The starting design was a 72-residue, three-helix minibinder modelled against a C-type lysozyme inhibitor domain-containing protein from Enterobacteriaceae.

Target sequence: MRKITLLLAALSFSLLADTRIYQCDMTVSQVKNDQISRPTKADFGALVVDSGDQFYVVRGDDVLSSPYLAKRNGKLVGVGEDELIYNKSHDVYGVHSKNQSFFFDGCKEVG

Starting design: MTEKFKELIEKFKKFMKEGKNAVGLFIILNKLIFAEVIESNEELTEEEKKELEKEFEENFEENYEKMLKEIQ

Modelled complex:
Amino acid sequence: MRKITLLLAALSFSLLADTRIYQCDMTVSQVKNDQISRPTKADFGALVVDSGDQFYVVRGDDVLSSPYLAKRNGKLVGVGEDELIYNKSHDVYGVHSKNQSFFFDGCKEVG
Amino acid sequence: MTEKFKELIEKFKKFMKEGKNAVGLFIILNKLIFAEVIESNEELTEEEKKELEKEFEENFEENYEKMLKEIQ
């Protein structure tokens, strides 16, 4: 089974068909001494590409890729290889480090 | 190729045409294609998957330029 056969087989899969693209606002909170500051809205937002079990954040050339998310306490959560925590709850996406939390909300499907 | 896959490709092309997120969107598109075509294939070894991933990465700029020409 070689590259051409693999490509034809994959075109029959529906993973890509469930993918949606959103335009979202981005807010940033600083994290210091385990306390989170008031969120500050960024000057411009981001695109969020949601494939169902993963999501991706795009700002220009910068891409954040979530791991495969697992359901925990009613939220989809995962820890990426970049050691960032990725979560999705309802229509809000989050990406969290030790120092900052990024929230992507107000999402509107585009296209 | 399914109709829904064609619709997704056209959405990516549309937003890549706006320019601002073109490179990032192409990166994601390649990741989605790789996952659908390569990572889900149980007949490939992990070594074979790594080699195919390297081919995708090595051809990134050429494939990006080809898609930009299609968008124009």

All structures and binding outcomes here were predicted by computation, and none was measured.

The binder's second helix lay across the target's strands, with Leu25, Ile27, Ile28 and Lys31 covering target Leu47, Val49, Tyr56, Val58 and Val63. Binder Asn21 and Gly24 hydrogen-bonded to the backbone of target Gly60. The first helix ran from target Leu11 and Leu16 past Ile21 to Val110, while the third contributed a salt bridge from Glu55 to target Lys3.

## Trial 1: Leu8Ile and Val23Arg

Together, Leu8Ile and Val23Arg improved predicted binding over the start, and both were carried forward. In the first helix, Leu8 had touched target Leu16 and Thr19, whereas Ile8 touched only Leu16. In the second, Arg23 lay against target Asp61, as valine had. A positive side chain may suit that acidic neighbour, but no salt bridge appeared, and neither mutation was tested alone.

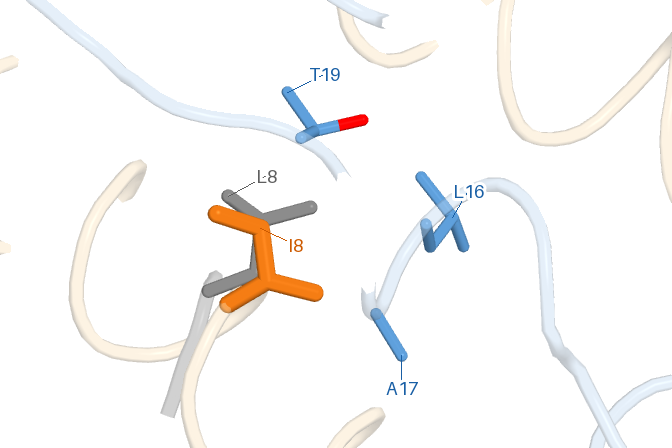
Leu8Ile beside target Leu16, Ala17 and Thr19, with the old side chain gray, the new one orange and target residues blue. Each close-up shows one of several predicted models, with close polar atoms joined by dashes; some don't hold up in repeat predictions, and the text doesn't count them.

## Trial 2: Lys4Leu and Phe15Tyr

Pairing Lys4Leu with Phe15Tyr in the first helix reduced predicted binding, so the running best stood. Position 4 stayed against target Ala17. Tyr15 kept phenylalanine's contact with target Val110 but lost Ile21. The added hydroxyl may have suited this nonpolar patch poorly, although removing the lysine could also have been responsible.

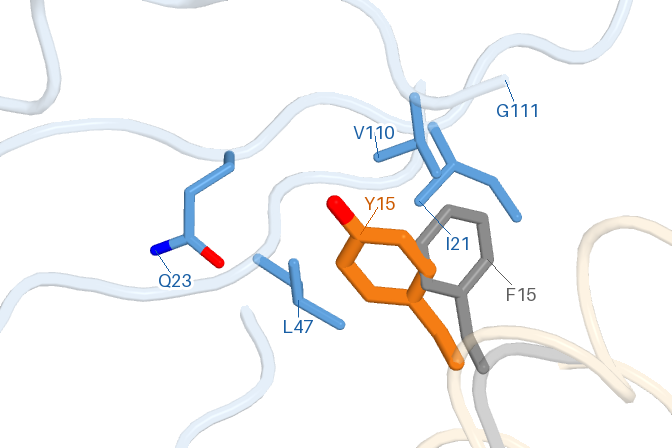
Phe15Tyr with target Ile21, Val110 and Gly111.

## Trial 3: Phe5Gln

Phe5Gln improved predicted binding and joined the running best. The first-helix phenylalanine had rested on target Leu8, Phe13 and Leu16. Glutamine instead met target Ser12, Phe13 and Ala17 and hydrogen-bonded to the Phe13 backbone, while binder Ile9 reached target Leu16. An amide can pair with exposed polar groups on a loop, which may explain its advantage.

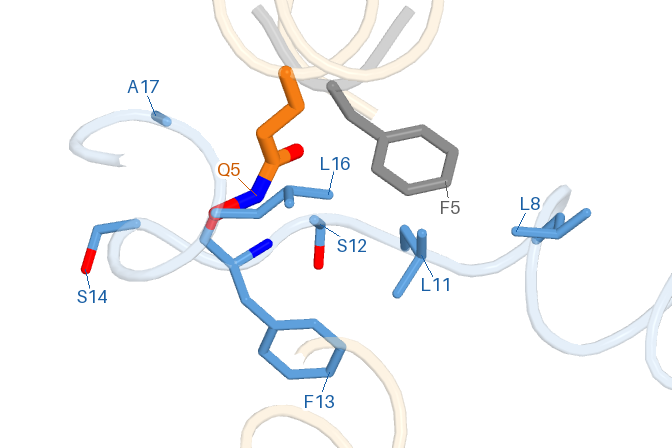
Phe5Gln near target Ser12, Phe13, Leu16 and Ala17.

## Trial 4: Glu36Arg

With Glu36Arg, predicted binding was greatly reduced, and the mutation was dropped. Glu36, in the second helix, had touched target Phe13 and Leu15 and hydrogen-bonded to the backbone of Leu15 and Leu16. Arginine bonded to the target backbone at Leu15 and Ser51, and binder Gln5 lost its hold on target Phe13, although some contacts formed elsewhere. Glutamate accepts hydrogen bonds from backbone NH groups, a role that arginine's donor side chain probably could not fill.

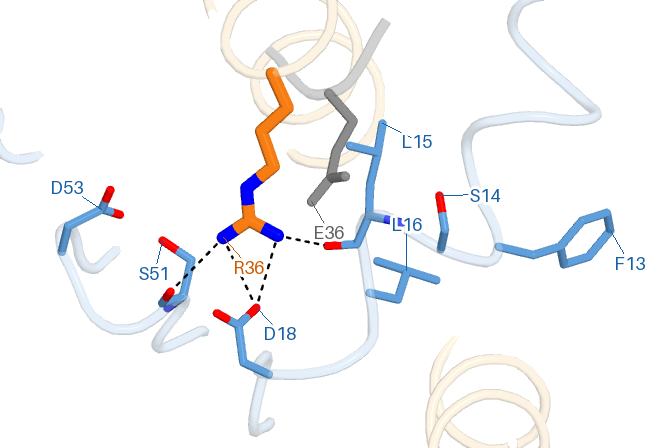
Glu36Arg among target Phe13, Leu15, Leu16 and Ser51.

## Trial 5: Ile28Val

Ile28Val gave improved predicted binding and was kept. One carbon smaller, this second-helix residue still sat on target Val49, Tyr56 and Val63 but no longer reached Val58. Binder Phe12 gained target Val49, binder Gln5 moved its hydrogen bond to target Ser14, and binder Phe15 lost target Ile21. The smaller side chain may have let the helices settle more comfortably against the strands.

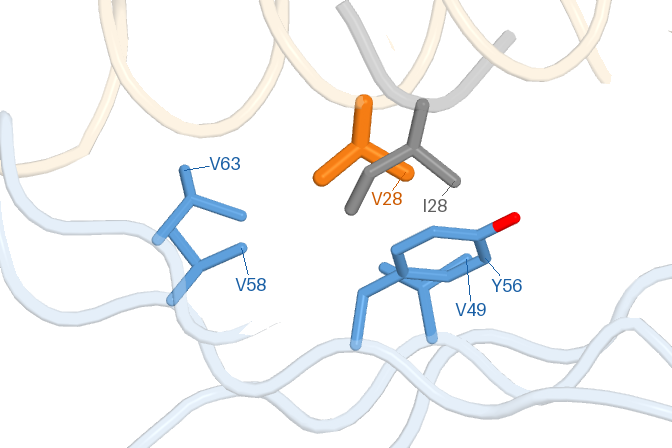
Ile28Val against target Val49, Tyr56, Val58 and Val63.

## Trial 6: Gln5Phe

Restoring the original residue through Gln5Phe reduced predicted binding, so glutamine stayed. The ring lay on target Phe13 and Leu16 but could not replace the hydrogen bond to Ser14. Binder Glu36 also traded its bond to target Ser14 for backbone bonds at Phe13 and Ser14. Glutamine had now outperformed phenylalanine in two backgrounds, supporting a preference for a polar partner at this loop.

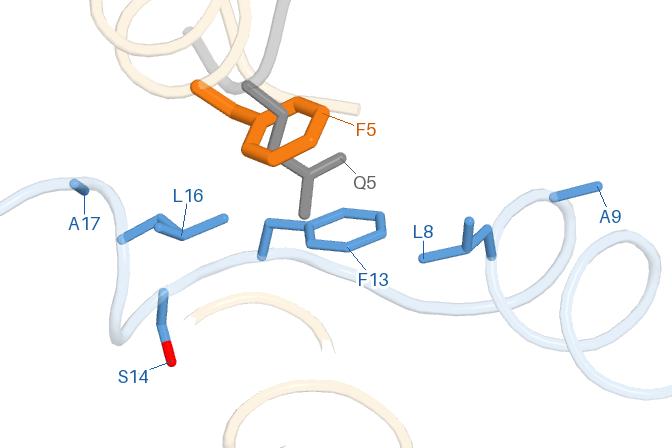
Gln5Phe next to target Phe13, Ser14 and Leu16.

## Trial 7: Phe12Asn

Phe12Asn sharply reduced predicted binding and was discarded. From the first helix, Phe12 had covered target Ile21 and Val49, whereas asparagine only grazed Ile21. The binder shifted, separating its Gln5 from target Ser14 and its Ile8 from target Thr19. A short polar side chain was probably unable to anchor the helix on these hydrophobic strand residues.

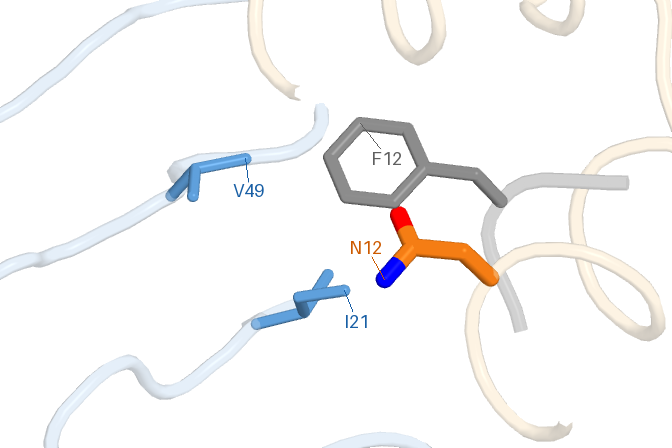
Phe12Asn facing target Ile21 and Val49.

## Trial 8: Ile27Thr

Predicted binding was essentially unchanged by Ile27Thr, and the running best retained isoleucine. Both residues touched target Val63 from the second helix. Threonine keeps a branched shape and a methyl group, which apparently sufficed for this contact.

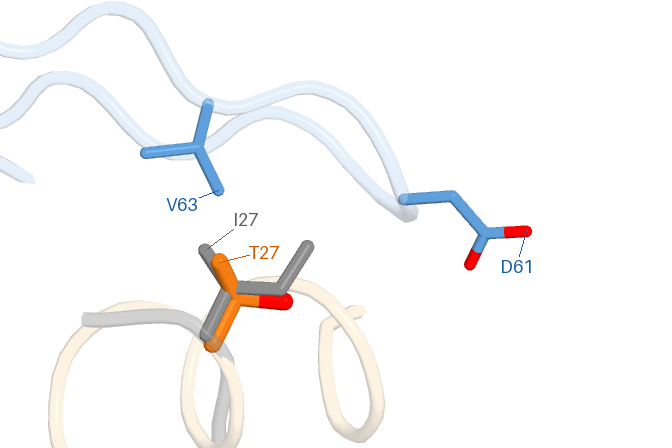
Ile27Thr alongside target Asp61 and Val63.

## Trial 9: Phe12Tyr

Phe12Tyr left predicted binding greatly reduced and was not kept. Tyrosine held on to target Ile21 but met Leu16 in place of Val49. Binder Gln5 and Ile8 left target Ser14 and Thr19, and both met Phe13. As with asparagine, a polar group seemed unwelcome in this hydrophobic site, even with the aromatic ring preserved.

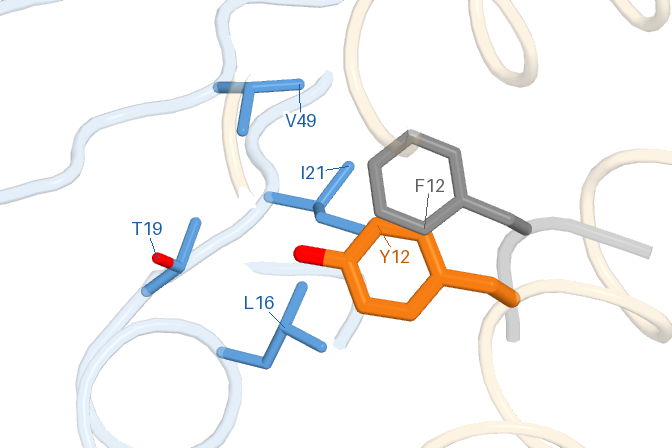
Phe12Tyr with target Leu16, Thr19, Ile21 and Val49.

## Trial 10: Gly24Tyr

Gly24Tyr brought a large reduction in predicted binding, so glycine remained. In the second helix, Gly24 had formed a backbone-to-backbone hydrogen bond with target Gly60. Tyrosine bonded to the target's Asp61 backbone instead and lay along Asp61, Asp62 and Val63. The binder moved, its Asn21 losing target Leu47 and its Gln5 losing target Ser14. The close backbone approach probably left no room for a ring.

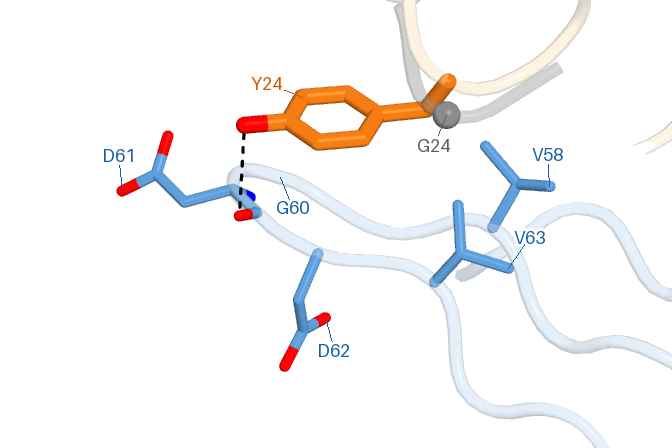
Gly24Tyr by target Gly60, Asp61, Asp62 and Val63.

## Trial 11: Phe15Leu

Predicted binding improved with Phe15Leu, which entered the running best. Phenylalanine had been touching only target Val110, while leucine reached Ile21, Val110 and Gly111. A branched aliphatic side chain may fit between the strand and the target's C-terminal end better than a flat ring. The gain came despite lost packing elsewhere, including that of binder Leu25 on target Val58.

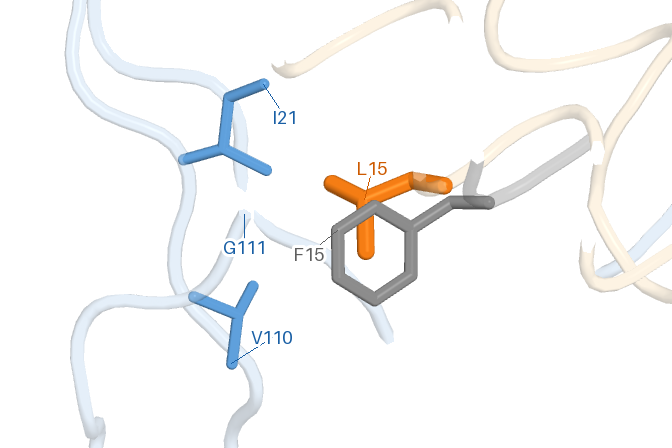
Phe15Leu amid target Ile21, Val110 and Gly111.

## Trial 12: Met67Ile

Met67Ile left predicted binding about the same and was not adopted. Neither residue made lasting contact with the target from this third-helix position, which probably explains the indifference. Binder Glu36 lost its hydrogen bond to the target's Leu16 backbone without evident cost.

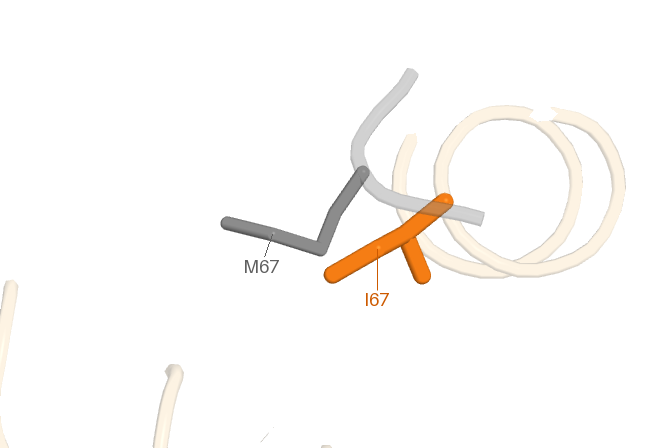
Met67Ile, with no target residue near enough to be drawn.

## Trial 13: Leu15Ala

Leu15Ala reduced predicted binding, and leucine was retained. Where leucine had spanned target Ile21, Val110 and Gly111, alanine merely brushed Val110. Binder Lys11 also lost target Gly111. A methyl group seemed too short to fill the space, so leucine's advantage over phenylalanine was unlikely to come from smaller size alone.

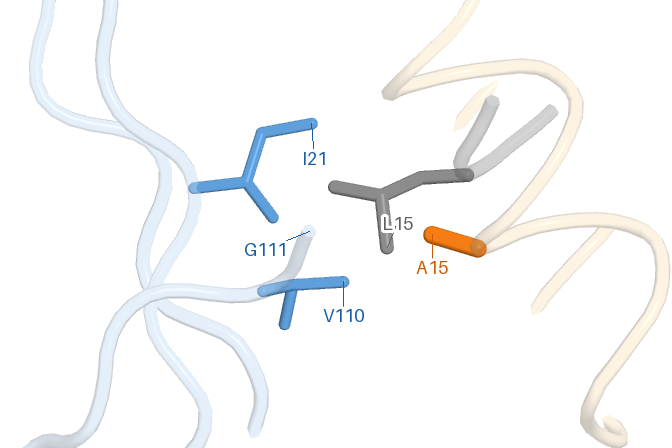
Leu15Ala opposite target Ile21, Val110 and Gly111.

## Trial 14: Asn63Asp

After Asn63Asp, predicted binding was effectively unchanged, and asparagine stayed. This third-helix residue exchanged a glancing contact with target Ile4 for a salt bridge to target Arg2. Exposed charge pairs compete with water, which may be why the new one brought no clear benefit.

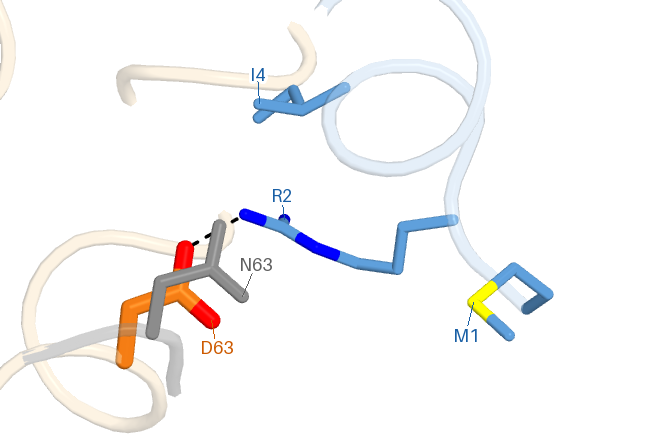
Asn63Asp near target Met1, Arg2 and Ile4.

## Trial 15: Glu55His

Glu55His made no appreciable difference to predicted binding and was set aside. In the running best, the third-helix glutamate only skimmed target Lys3, its salt-bridge partner at the start. Histidine made similarly faint contact with target Ile4, suggesting that this position contributed little.

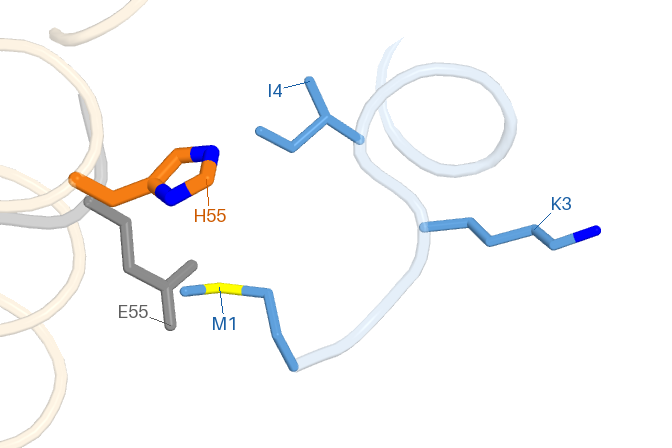
Glu55His beside target Met1, Lys3 and Ile4.

## Trial 16: Val28Leu

Val28Leu reduced predicted binding, leaving valine in place. Leucine kept target Val49, Tyr56 and Val63 and added Val58, which also gained binder Leu25 but lost binder Asn21. Both leucine and isoleucine thus touched more of the target than valine yet fared worse, consistent with a site that is easily overfilled.

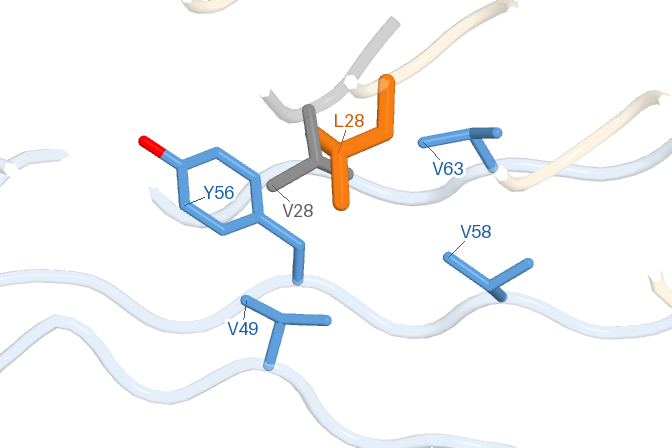
Val28Leu over target Val49, Tyr56, Val58 and Val63.

## The best design and what the target favored

The overall best design came from trial 11 and carried Phe5Gln, Leu8Ile, Phe15Leu, Val23Arg and Ile28Val. Its predicted binding was greatly improved over the start, and its interface was modelled with confidence.

Final design: MTEKQKEIIEKFKKLMKEGKNARGLFIVLNKLIFAEVIESNEELTEEEKKELEKEFEENFEENYEKMLKEIQ

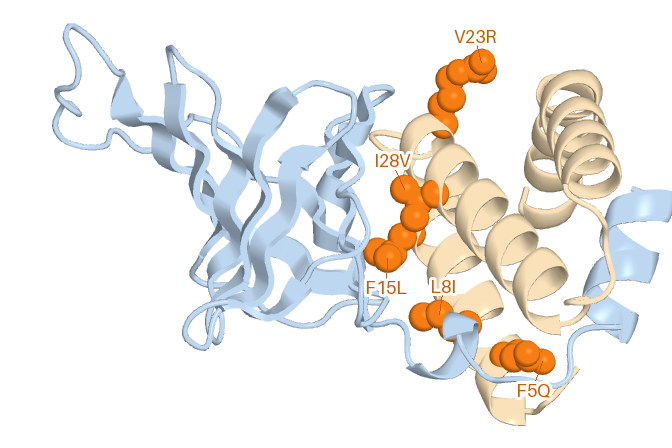
The whole final complex, with the target pale blue, the binder pale orange and side chains that differ from the start shown as orange spheres.

The predictions favored a closely fitted hydrophobic face on the binder's first two helices: phenylalanine at 12 against target Ile21, leucine at 15 between target Ile21 and Val110, and a compact valine at 28 on target Val49, Tyr56 and Val63. Around it, they favored glycine at 24 for a close approach to target Gly60, and glutamate at 36 to accept hydrogen bonds from the target backbone at Leu15 and Leu16.

Glutamine was preferred to phenylalanine at binder position 5, although in the final model it simply rested on target Leu16, leaving the hydrogen-bond explanation uncertain. Binder Ile8 and Arg23 were supported only as a pair, while threonine at 27 and the third-helix mutations made little difference. The changes to avoid, by these predictions, were polar groups at binder position 12, a bulky residue at 24 and arginine at 36, and, less severely, too little side chain at 15 or too much at 28.